Editing a minibinder against a DUF1310 family protein

The starting design is a 70-residue minibinder that lays two strands alongside strands of its target, a DUF1310 family protein from Carnobacteriaceae, and backs them with two helices. All structures and outcomes here are model predictions, not laboratory measurements.

Target: MKKIIKYATALSTIVLAGTAYQYKKQLDKQHLCDTILSNAKTDSRLQGHVVGSFINMTKEYSDVFDMNVFVGGVTTTQYTYDFVADAQTGALLALHQQIRL

Starting design: DEIIELAVKLILKGREYIFEISFPFPSKSREELLRALRERFEEMFKAIGASEEELEEALERVADFVLRQQ

In silico complex, binder last:
Amino acid sequence: MKKIIKYATALSTIVLAGTAYQYKKQLDKQHLCDTILSNAKTDSRLQGHVVGSFINMTKEYSDVFDMNVFVGGVTTTQYTYDFVADAQTGALLALHQQIRL
Amino acid sequence: DEIIELAVKLILKGREYIFEISFPFPSKSREELLRALRERFEEMFKAIGASEEELEEALERVADFVLRQQ
């Protein structure tokens, strides 16, 4: 039976914003990005078992979708994928398989 | 078999990232832990444009964190 040990940490300078409003806005963004990552990792288009993933929590503007997005990636035992998600709703807009293991 | 599931929030070049990785790690060796972490993080760090120095610093700090939890 496999023993699973879970760890979570923040590594880097955390700038603590000075107001509760700014703190709550930061927490809401983190919750949205966590949700996007969870949805990307469980997307039915993935092949293989997920071994890694990431999301850039800094929004960027997408000319293709004409909106702000979050971008990231998922790595499985078989492939590497890139994804793009709507920064307002968290909906996955794209999930692209790359030729890599 | 021992499986580590790790979530890390990093700030790199002013950008915030969440990384999540899963890997088998039956050993308590720091050297083996660093190797396992590199195998998972290296390609993702390249994808975001991180330097080798940024990767190595992150690996050391993540390894320190994991070992403190034991």
């Amino acid at each position: 039976m496999k023993k699973i040990i879970k760890y979570a940490t923040a590594l880097s300078t955390i700038v603590l914003a000075g107001t509760a409003y700014q703190y709550k806005k930061q927490l809401d963004k983190q919750h949205l990005c966590d949700t996007i990552l969870s949805n990307a990792k469980t997307d039915s288009r993935l092949q293989g078992h997920v071994v890694g993933s990431f999301i850039n929590m800094t929004k960027e503007y997408s000319d293709v979708f004409d909106m702000n997005v979050f971008v990231g990636g998922v790595t499985t035992t078989q492939y590497t994928y890139d994804f793009v998600a709507d920064a307002q709703t968290g909906a996955l807009l794209a999930l692209h398989q790359q030729i890599r293991l | 078999d021992e499986i580590i599931e790790l979530a890390v929030k990093l700030i790199l070049k002013g950008r915030e990232y969440i990384f999540e990785i899963s890997f088998p790690f039956p050993s308590k060796s720091r050297e083996e832990l660093l190797r396992a972490l590199r195998e998972r993080f290296e390609e993702m760090f390249k994808a975001i444009g991180a330097s080798e120095e940024e990767l190595e610093e992150a690996l050391e700090r993540v390894a320190d964190f994991v070992l403190r939890q034991q």

The binder's first strand pairs through backbone hydrogen bonds with the target from Lys3 to Leu11, and its second does so from Val51 to Met57. Its first helix covers target Val51 and Phe54, and its second covers target Tyr7 and Leu11. Below, residues belong to the binder unless assigned to the target. Each mutant is made from, and compared with, the working design, meaning the best so far.

The mutant combining Ile18 to Thr, Ile21 to Phe and Ser22 to Asn is predicted to be far worse than the starting design. All three edits lie in the second strand, and the model cannot place the mutant reliably. Ile18 normally rests against target Leu37, Ile55 and Met57, a greasy patch that smaller, polar threonine may cover poorly, though either companion edit could also be responsible.

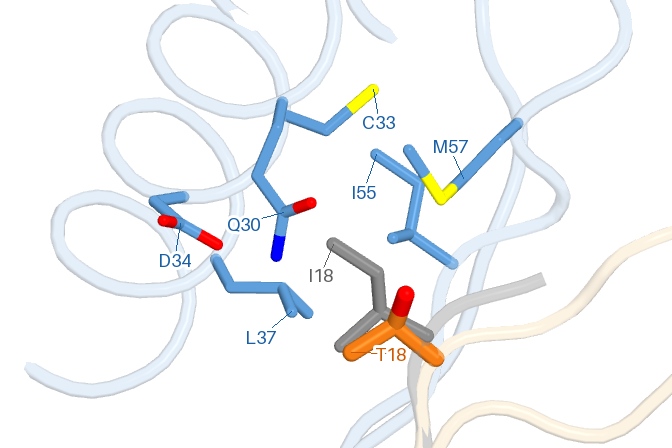
Ile18 to Thr beside target Leu37, Ile55 and Met57, with the old side chain gray, the new one orange and target residues blue. The close-ups each come from a single predicted structure, whose polar contacts are dashed; the discussion ignores those that don't recur across predictions.

The Ile11 to Val, Ser22 to Thr mutant is expected to bind more avidly than the working design. Val11, ending the first strand, still touches target Ser12, and Thr22 keeps the second strand's backbone bond to target Val51. These unchanged contacts do not explain the gain, although threonine's branched side chain generally favors strands more than serine does. Both edits are carried forward.

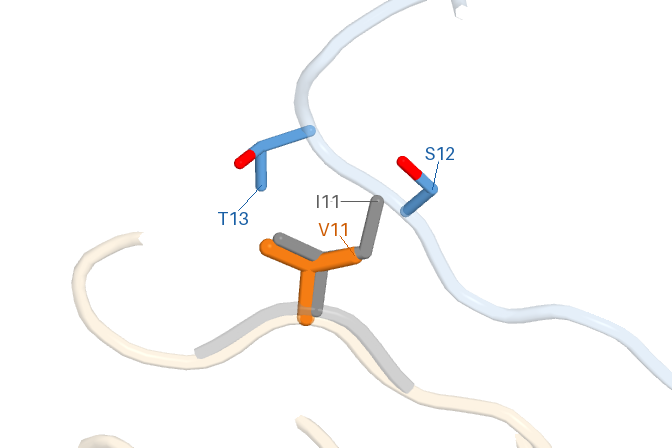
Ile11 to Val beside target Ser12 and Thr13.

By the model's reckoning, the Val8 to Ile, Ile21 to Arg mutant is a much weaker binder than the working design. No dependable pose emerges. Val8, in the first strand, had nestled against target Thr9 and Leu11, while Ile21 only grazed target Val51 and Gly52. Extra bulk at 8 or a charge at 21 could be the obstacle.

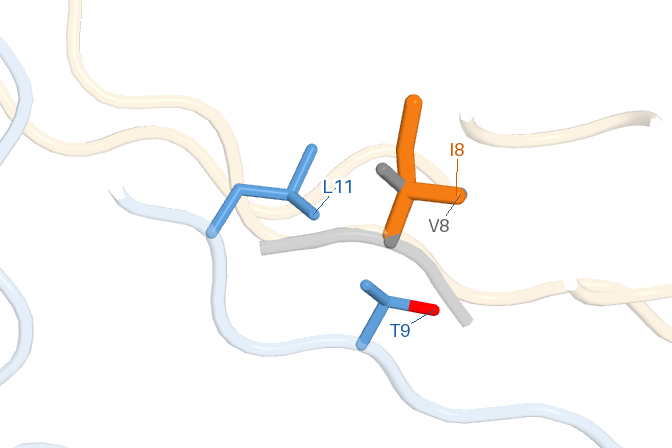
Val8 to Ile beside target Thr9 and Leu11.

Changing Glu20 to Asp and Arg61 to Phe gives a far worse prediction. In the second strand, Asp20 keeps the salt bridge to target Lys41 and no longer sits near the like charge of target Asp34, but the shorter side chain loses target Leu37. In the second helix, Phe61 gives up arginine's contact with target Leu11. Ile3 also loses its backbone pairing, so preserving the salt bridge is evidently not enough.

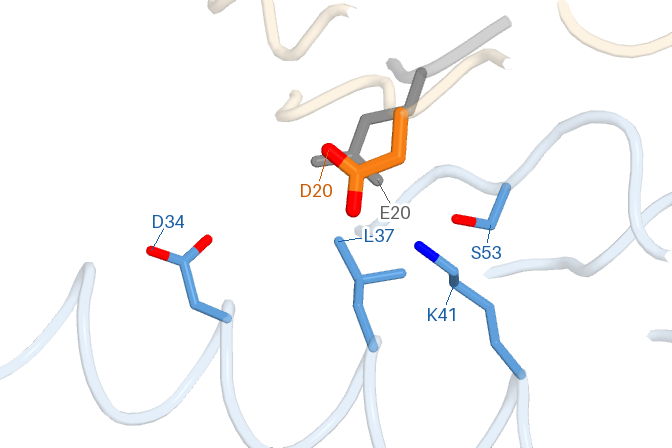
Glu20 to Asp among target Asp34, Leu37, Lys41 and Ser53.

The mutant with Ile4 to Asn, Val8 to Tyr and Tyr17 to His is expected to bind much less avidly than the working design. Its position on the target is uncertain. Ile4, in the first strand, had offered a nonpolar surface to target Tyr7, and Tyr17, in the second, had leaned on target Asn56. Asparagine suits the former role poorly, and a ring at 8 may crowd target Thr9 and Leu11.

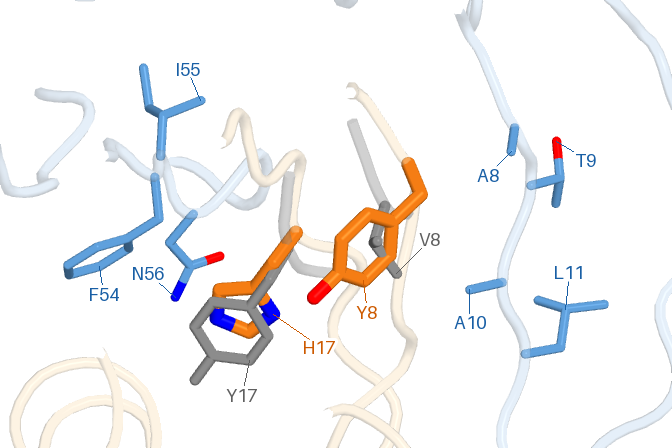
Val8 to Tyr and Tyr17 to His near target Thr9, Leu11, Phe54 and Asn56.

In the model, the Leu6 to Ile, Ile18 to Met mutant is a weaker binder than the working design. Ile6 retains the first strand's contact with target Tyr7. Met18 keeps target Ile55 and Met57 but trades Leu37 for Asp34. Exchanging a hydrophobic neighbor for a charged one is a plausible cost, though the edit at 6 may contribute.

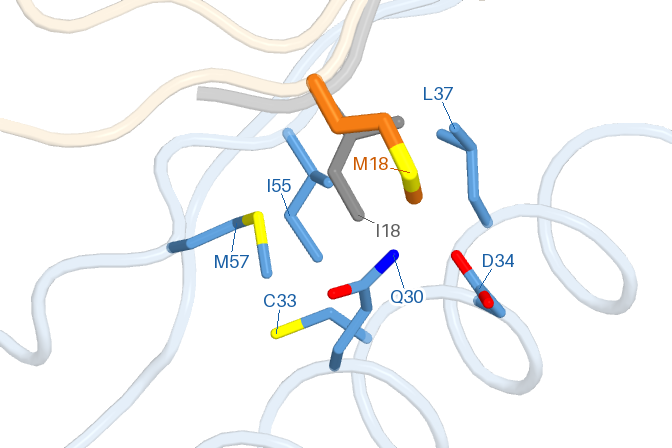
Ile18 to Met among target Asp34, Leu37, Ile55 and Met57.

With Lys9 to Tyr, Glu16 to Asp and Phe19 to His, predicted binding is far worse. The model finds no convincing arrangement for these strand edits. Lys9 had hydrogen-bonded to target Gln30, Glu16 had reached target Gln26 and Lys29, and Phe19 had lain against target Phe54. Long polar side chains may be needed to reach the target's helix, and histidine is a less hydrophobic partner for its aromatic ring.

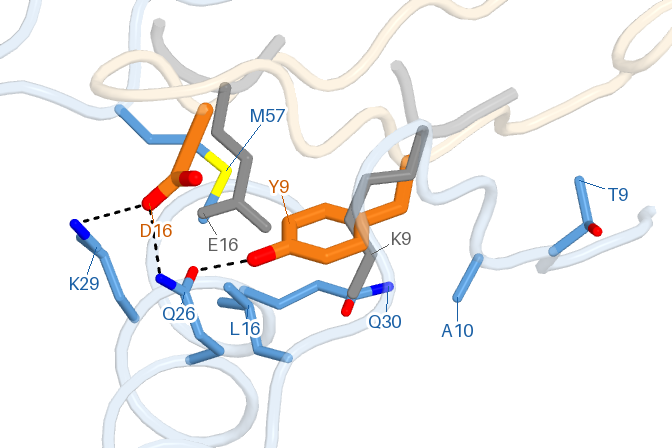
Lys9 to Tyr and Glu16 to Asp near target Gln26, Lys29, Gln30 and Met57.

The Ala7 to Leu, Met44 to Leu mutant should, by prediction, bind much less avidly than the working design. It has no reliable pose. Ala7 had joined the first strand to target Tyr7 and Thr9 through its backbone, while Met44 had stretched from the first helix over target Gly52, Ser53 and Phe54. Leucine may be too large at 7, or too different in shape from flexible methionine at 44.

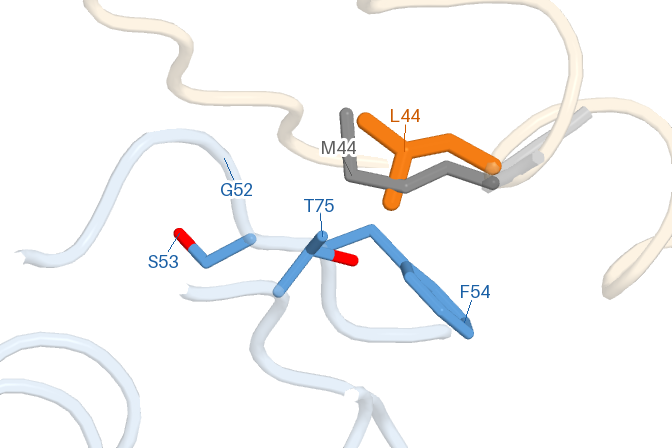
Met44 to Leu near target Gly52, Ser53, Phe54 and Thr75.

The model rates the Arg40 to Asn, Phe65 to Leu mutant a much weaker binder than the working design. Asn40, in the first helix, loses contact with target Val51. Leu65, in the second, keeps target Thr9 but loses Tyr7, and Val8 comes away from target Leu11. A broad aromatic ring probably covers this stretch of target strand better than leucine can, but the two edits cannot be separated.

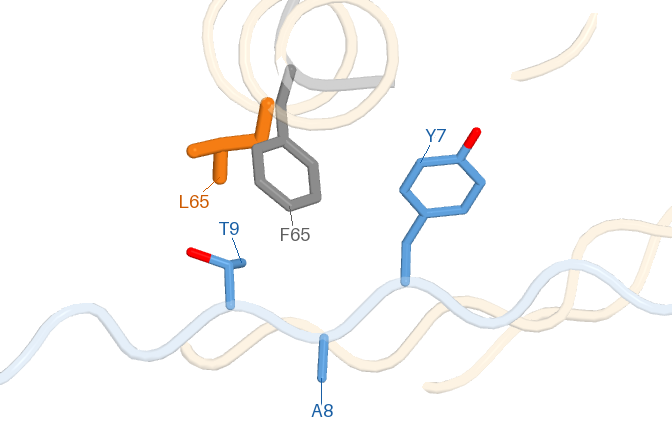
Phe65 to Leu over target Tyr7, Ala8 and Thr9.

The combination of Ile4 to Lys, Glu5 to Asp and Arg40 to Lys is computed to be far worse. No trustworthy complex results. Lysine puts a charge where Ile4 met target Tyr7. Aspartate, a poor strand former, replaces a glutamate that lay against target Ile4 and Lys6 and paired with the backbone there. Either could unsettle the first strand, and the effect of Lys40 near target Val51 is unknown.

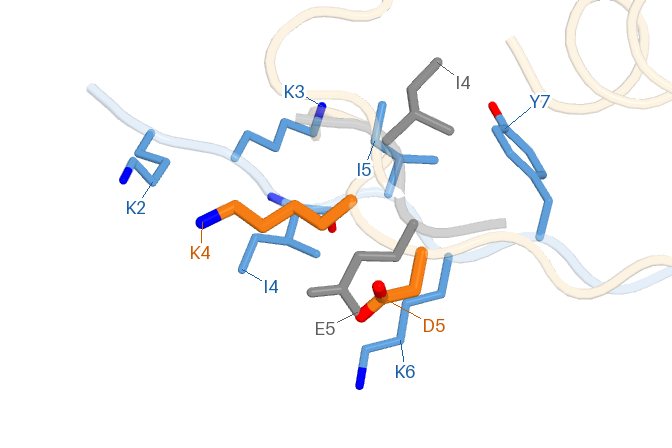
Glu5 to Asp and Ile4 to Lys, laid onto the earlier design's pose, beside target Ile4, Lys6 and Tyr7.

The mutant carrying Ala7 to Thr, Lys9 to Leu and Met44 to His is expected to bind far less avidly than the working design. The model cannot settle on a placement. Leucine cannot make the side-chain hydrogen bond from position 9 to target Gln30, and histidine brings a rigid, polar ring to where Met44 covered target Phe54. Threonine generally suits a paired strand, but its own effect is hidden here.

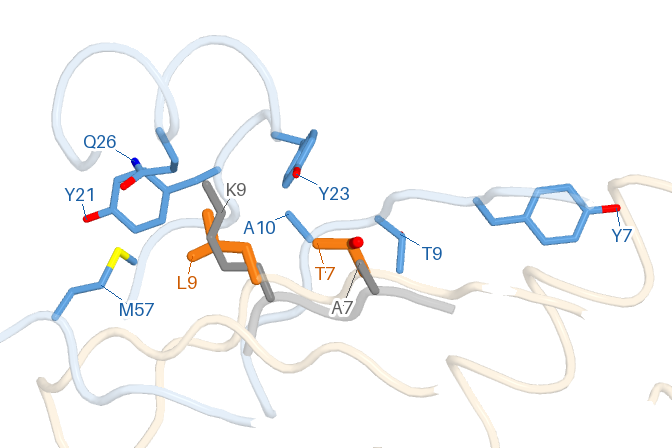
Lys9 to Leu and Ala7 to Thr near target Tyr7, Thr9, Ala10 and Gln26.

By the model's estimate, the Ile4 to Met, Ile48 to Phe, Phe65 to Asn mutant is a much weaker binder than the working design. Its pose is unresolved. Ile4 and Phe65 had both touched target Tyr7, and Ile48, in the first helix, had met target Phe54. Small, polar asparagine would strip cover from the tyrosine, while a ring at 48 may not fit.

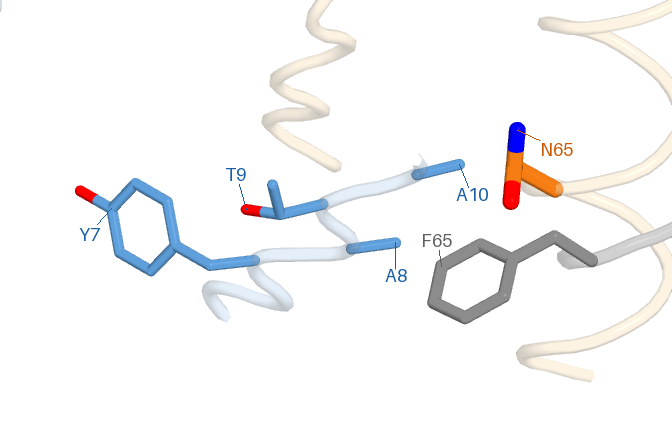
Phe65 to Asn by target Tyr7, Ala8, Thr9 and Ala10.

Pairing Ala7 to Val with Met44 to Leu yields a far worse prediction. Val7 keeps the backbone bonds and adds contact with target Ala8, and Leu44 touches the same target residues as methionine, although Gln70 loses a hydrogen bond to target Tyr7. The contacts hardly explain so large a drop. Every mutant replacing Met44 has fared badly, but each has also changed position 7.

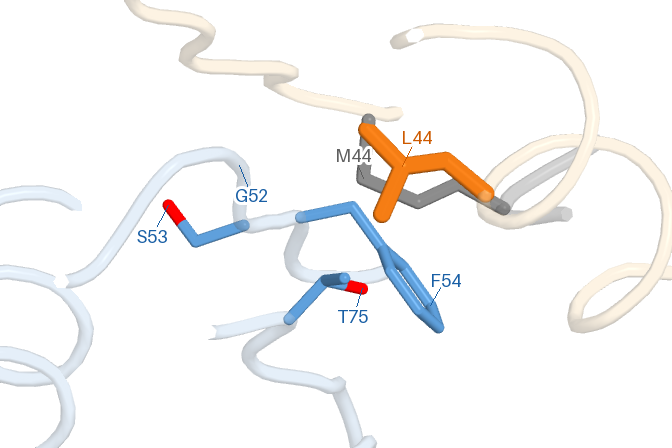
Met44 to Leu against target Gly52, Ser53 and Phe54.

The Ala7 to Thr, Leu10 to Gln, Gln69 to Asn mutant is predicted to bind much more avidly than the working design. In the first strand, Thr7 keeps the pairing and touches target Ala8, and Gln10 still meets target Leu11. Asn69, in the second helix, adds a hydrogen bond involving backbone at target Tyr7. Elsewhere, Val11 gains a hydrogen bond to target Ser12, and Arg15 settles against target Asn56 and Thr58. The credit is shared, and all three edits are kept. Since Thr7 is acceptable here, its earlier companions, Leu9 and His44, look more suspect.

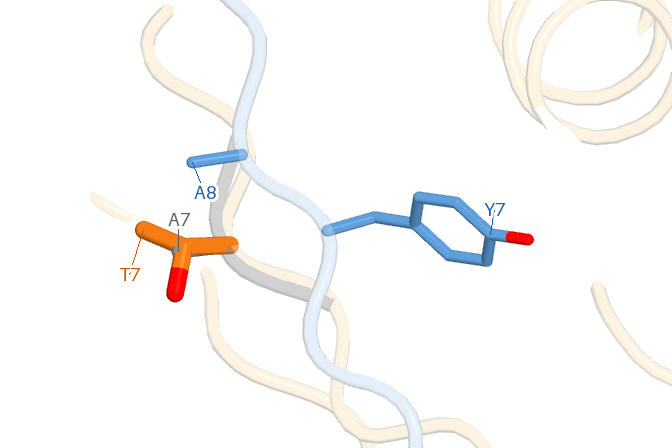
Ala7 to Thr beside target Tyr7 and Ala8.

As modelled, the Glu2 to Asp, Phe25 to Ala, Glu39 to Asp mutant is a stronger binder than the working design. Asp2, in the opening loop, retains target Ile5 and now hydrogen-bonds to the backbone of target Lys3, as Asp1 loses its own bond there. Arg15 gains a salt bridge to target Glu60. Loop position 25 and first-helix position 39 have no lasting target contact before or after, so any effect is presumably indirect. All three edits go forward.

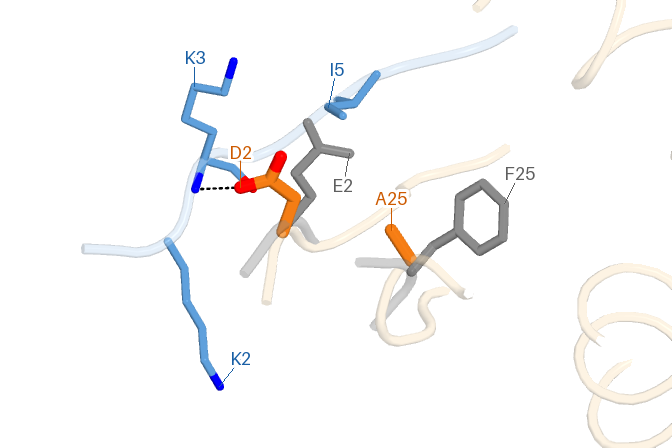
Glu2 to Asp and Phe25 to Ala, with target Lys2, Lys3 and Ile5.

Changing Val8 to Thr and Arg40 to Ile leaves the prediction about the same. Thr8, close to valine in size, trades contact with target Leu11 for a hydrogen bond to target Thr9, and Ile40 only brushes target Val51. Tyr17 gains a hydrogen bond to target Asn56, but Lys9 loses its backbone pairing. Gains and losses may cancel, and the working design is unchanged.

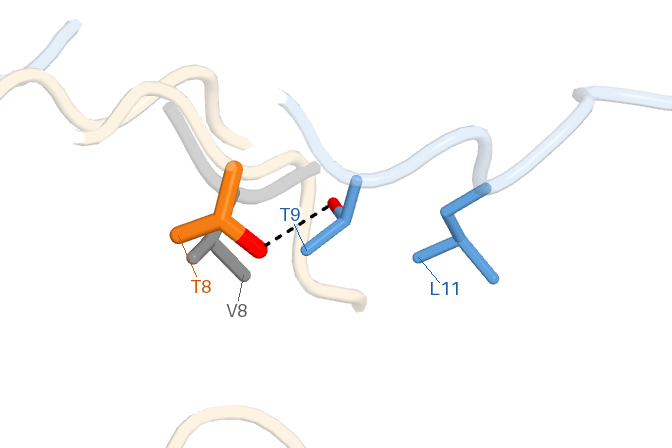
Val8 to Thr beside target Thr9 and Leu11.

The Asp1 to Glu, Ile4 to Lys, Ile48 to Ala mutant is expected to bind much less avidly than the working design. The model offers no secure pose. Asp1 had scarcely met target Lys2, so suspicion falls on the two isoleucines. Lysine again charges the surface facing target Tyr7, and alanine may leave a gap beside target Phe54.

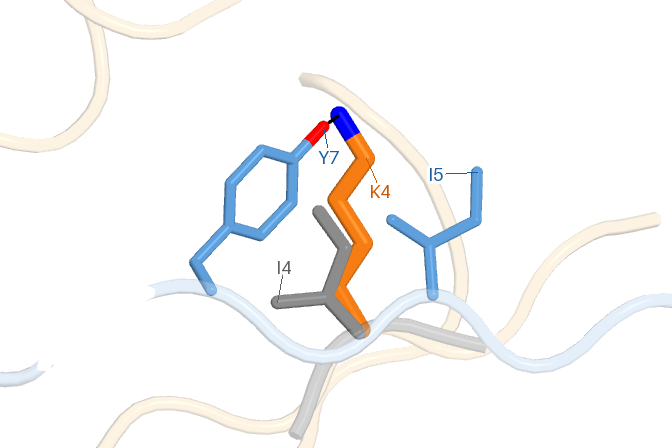
Ile4 to Lys near target Ile5 and Tyr7.

By the model's reckoning, the Asp1 to Ser, Leu59 to Ile mutant is a stronger binder than the working design. Ser1, at the chain's tip, just skims target Lys2 as aspartate did, and position 59 in the second helix has no steady target contact with either side chain. The contacts leave the gain unexplained. Both edits join the working design.

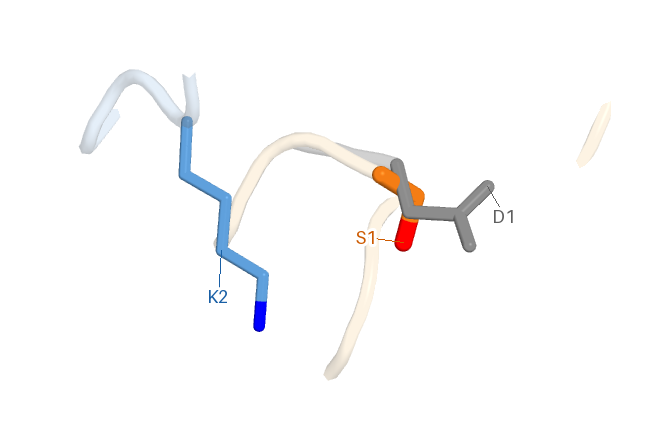
Asp1 to Ser near target Lys2.

With Thr7 to Val, Val11 to Pro and Lys13 to Gly, the predicted result is far worse. Val7 matches threonine's contacts, and loop position 13 has no steady partner either way. Pro11 still touches target Ser12 but loses the hydrogen bond to it and the contact with target Thr13. Proline lacks a backbone amide hydrogen and may disrupt the strand's end, though glycine's flexibility or the missing hydroxyl at 7 could matter too.

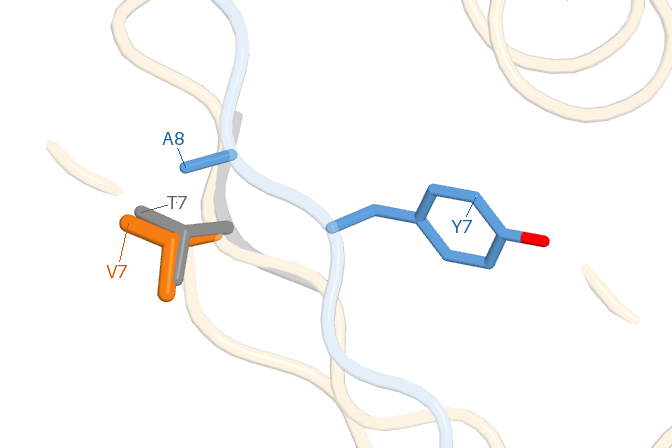
Thr7 to Val beside target Tyr7 and Ala8.

The best design overall is therefore the one that gained Ser1 and Ile59, on top of Asp2, Thr7, Gln10, Val11, Thr22, Ala25, Asp39 and Asn69. It is predicted to bind far better than the starting design, with a confidently modelled interface.

Final design: SDIIELTVKQVLKGREYIFEITFPAPSKSREELLRALRDRFEEMFKAIGASEEELEEAIERVADFVLRNQ

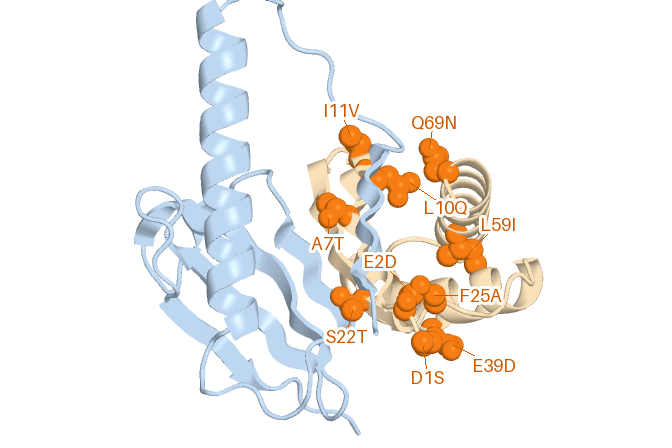
The whole final complex, with the target pale blue, the binder pale orange and side chains that differ from the start as orange spheres.

For this target, the predictions favor two well-paired strands, with backbone bonds from binder positions 3, 5, 7 and 9 on one and 16, 18, 20 and 22 on the other. Small, branched side chains suit positions 7, 8, 11 and 22, with threonine favored at 7 and 22 and valine at 8 and 11. Hydrophobic cover accompanies the pairing: Ile4, Leu6 and Phe65 on target Tyr7, Ile18 on target Leu37, Ile55 and Met57, and Phe19, Met44 and Ile48 on target Phe54. Long, charged side chains reach the target's helices, Lys9 to Gln30, Glu16 to Gln26 and Lys29, and Glu20 to Lys41.

The predictions disfavor replacing those hydrophobic residues, even with similar ones, as well as shortening the glutamates, removing Lys9, enlarging position 8, swapping Ile21 for a ring or a charge, and placing proline at 11. Because every mutant combines edits, these preferences are inferences from groups of changes, not verdicts on single residues.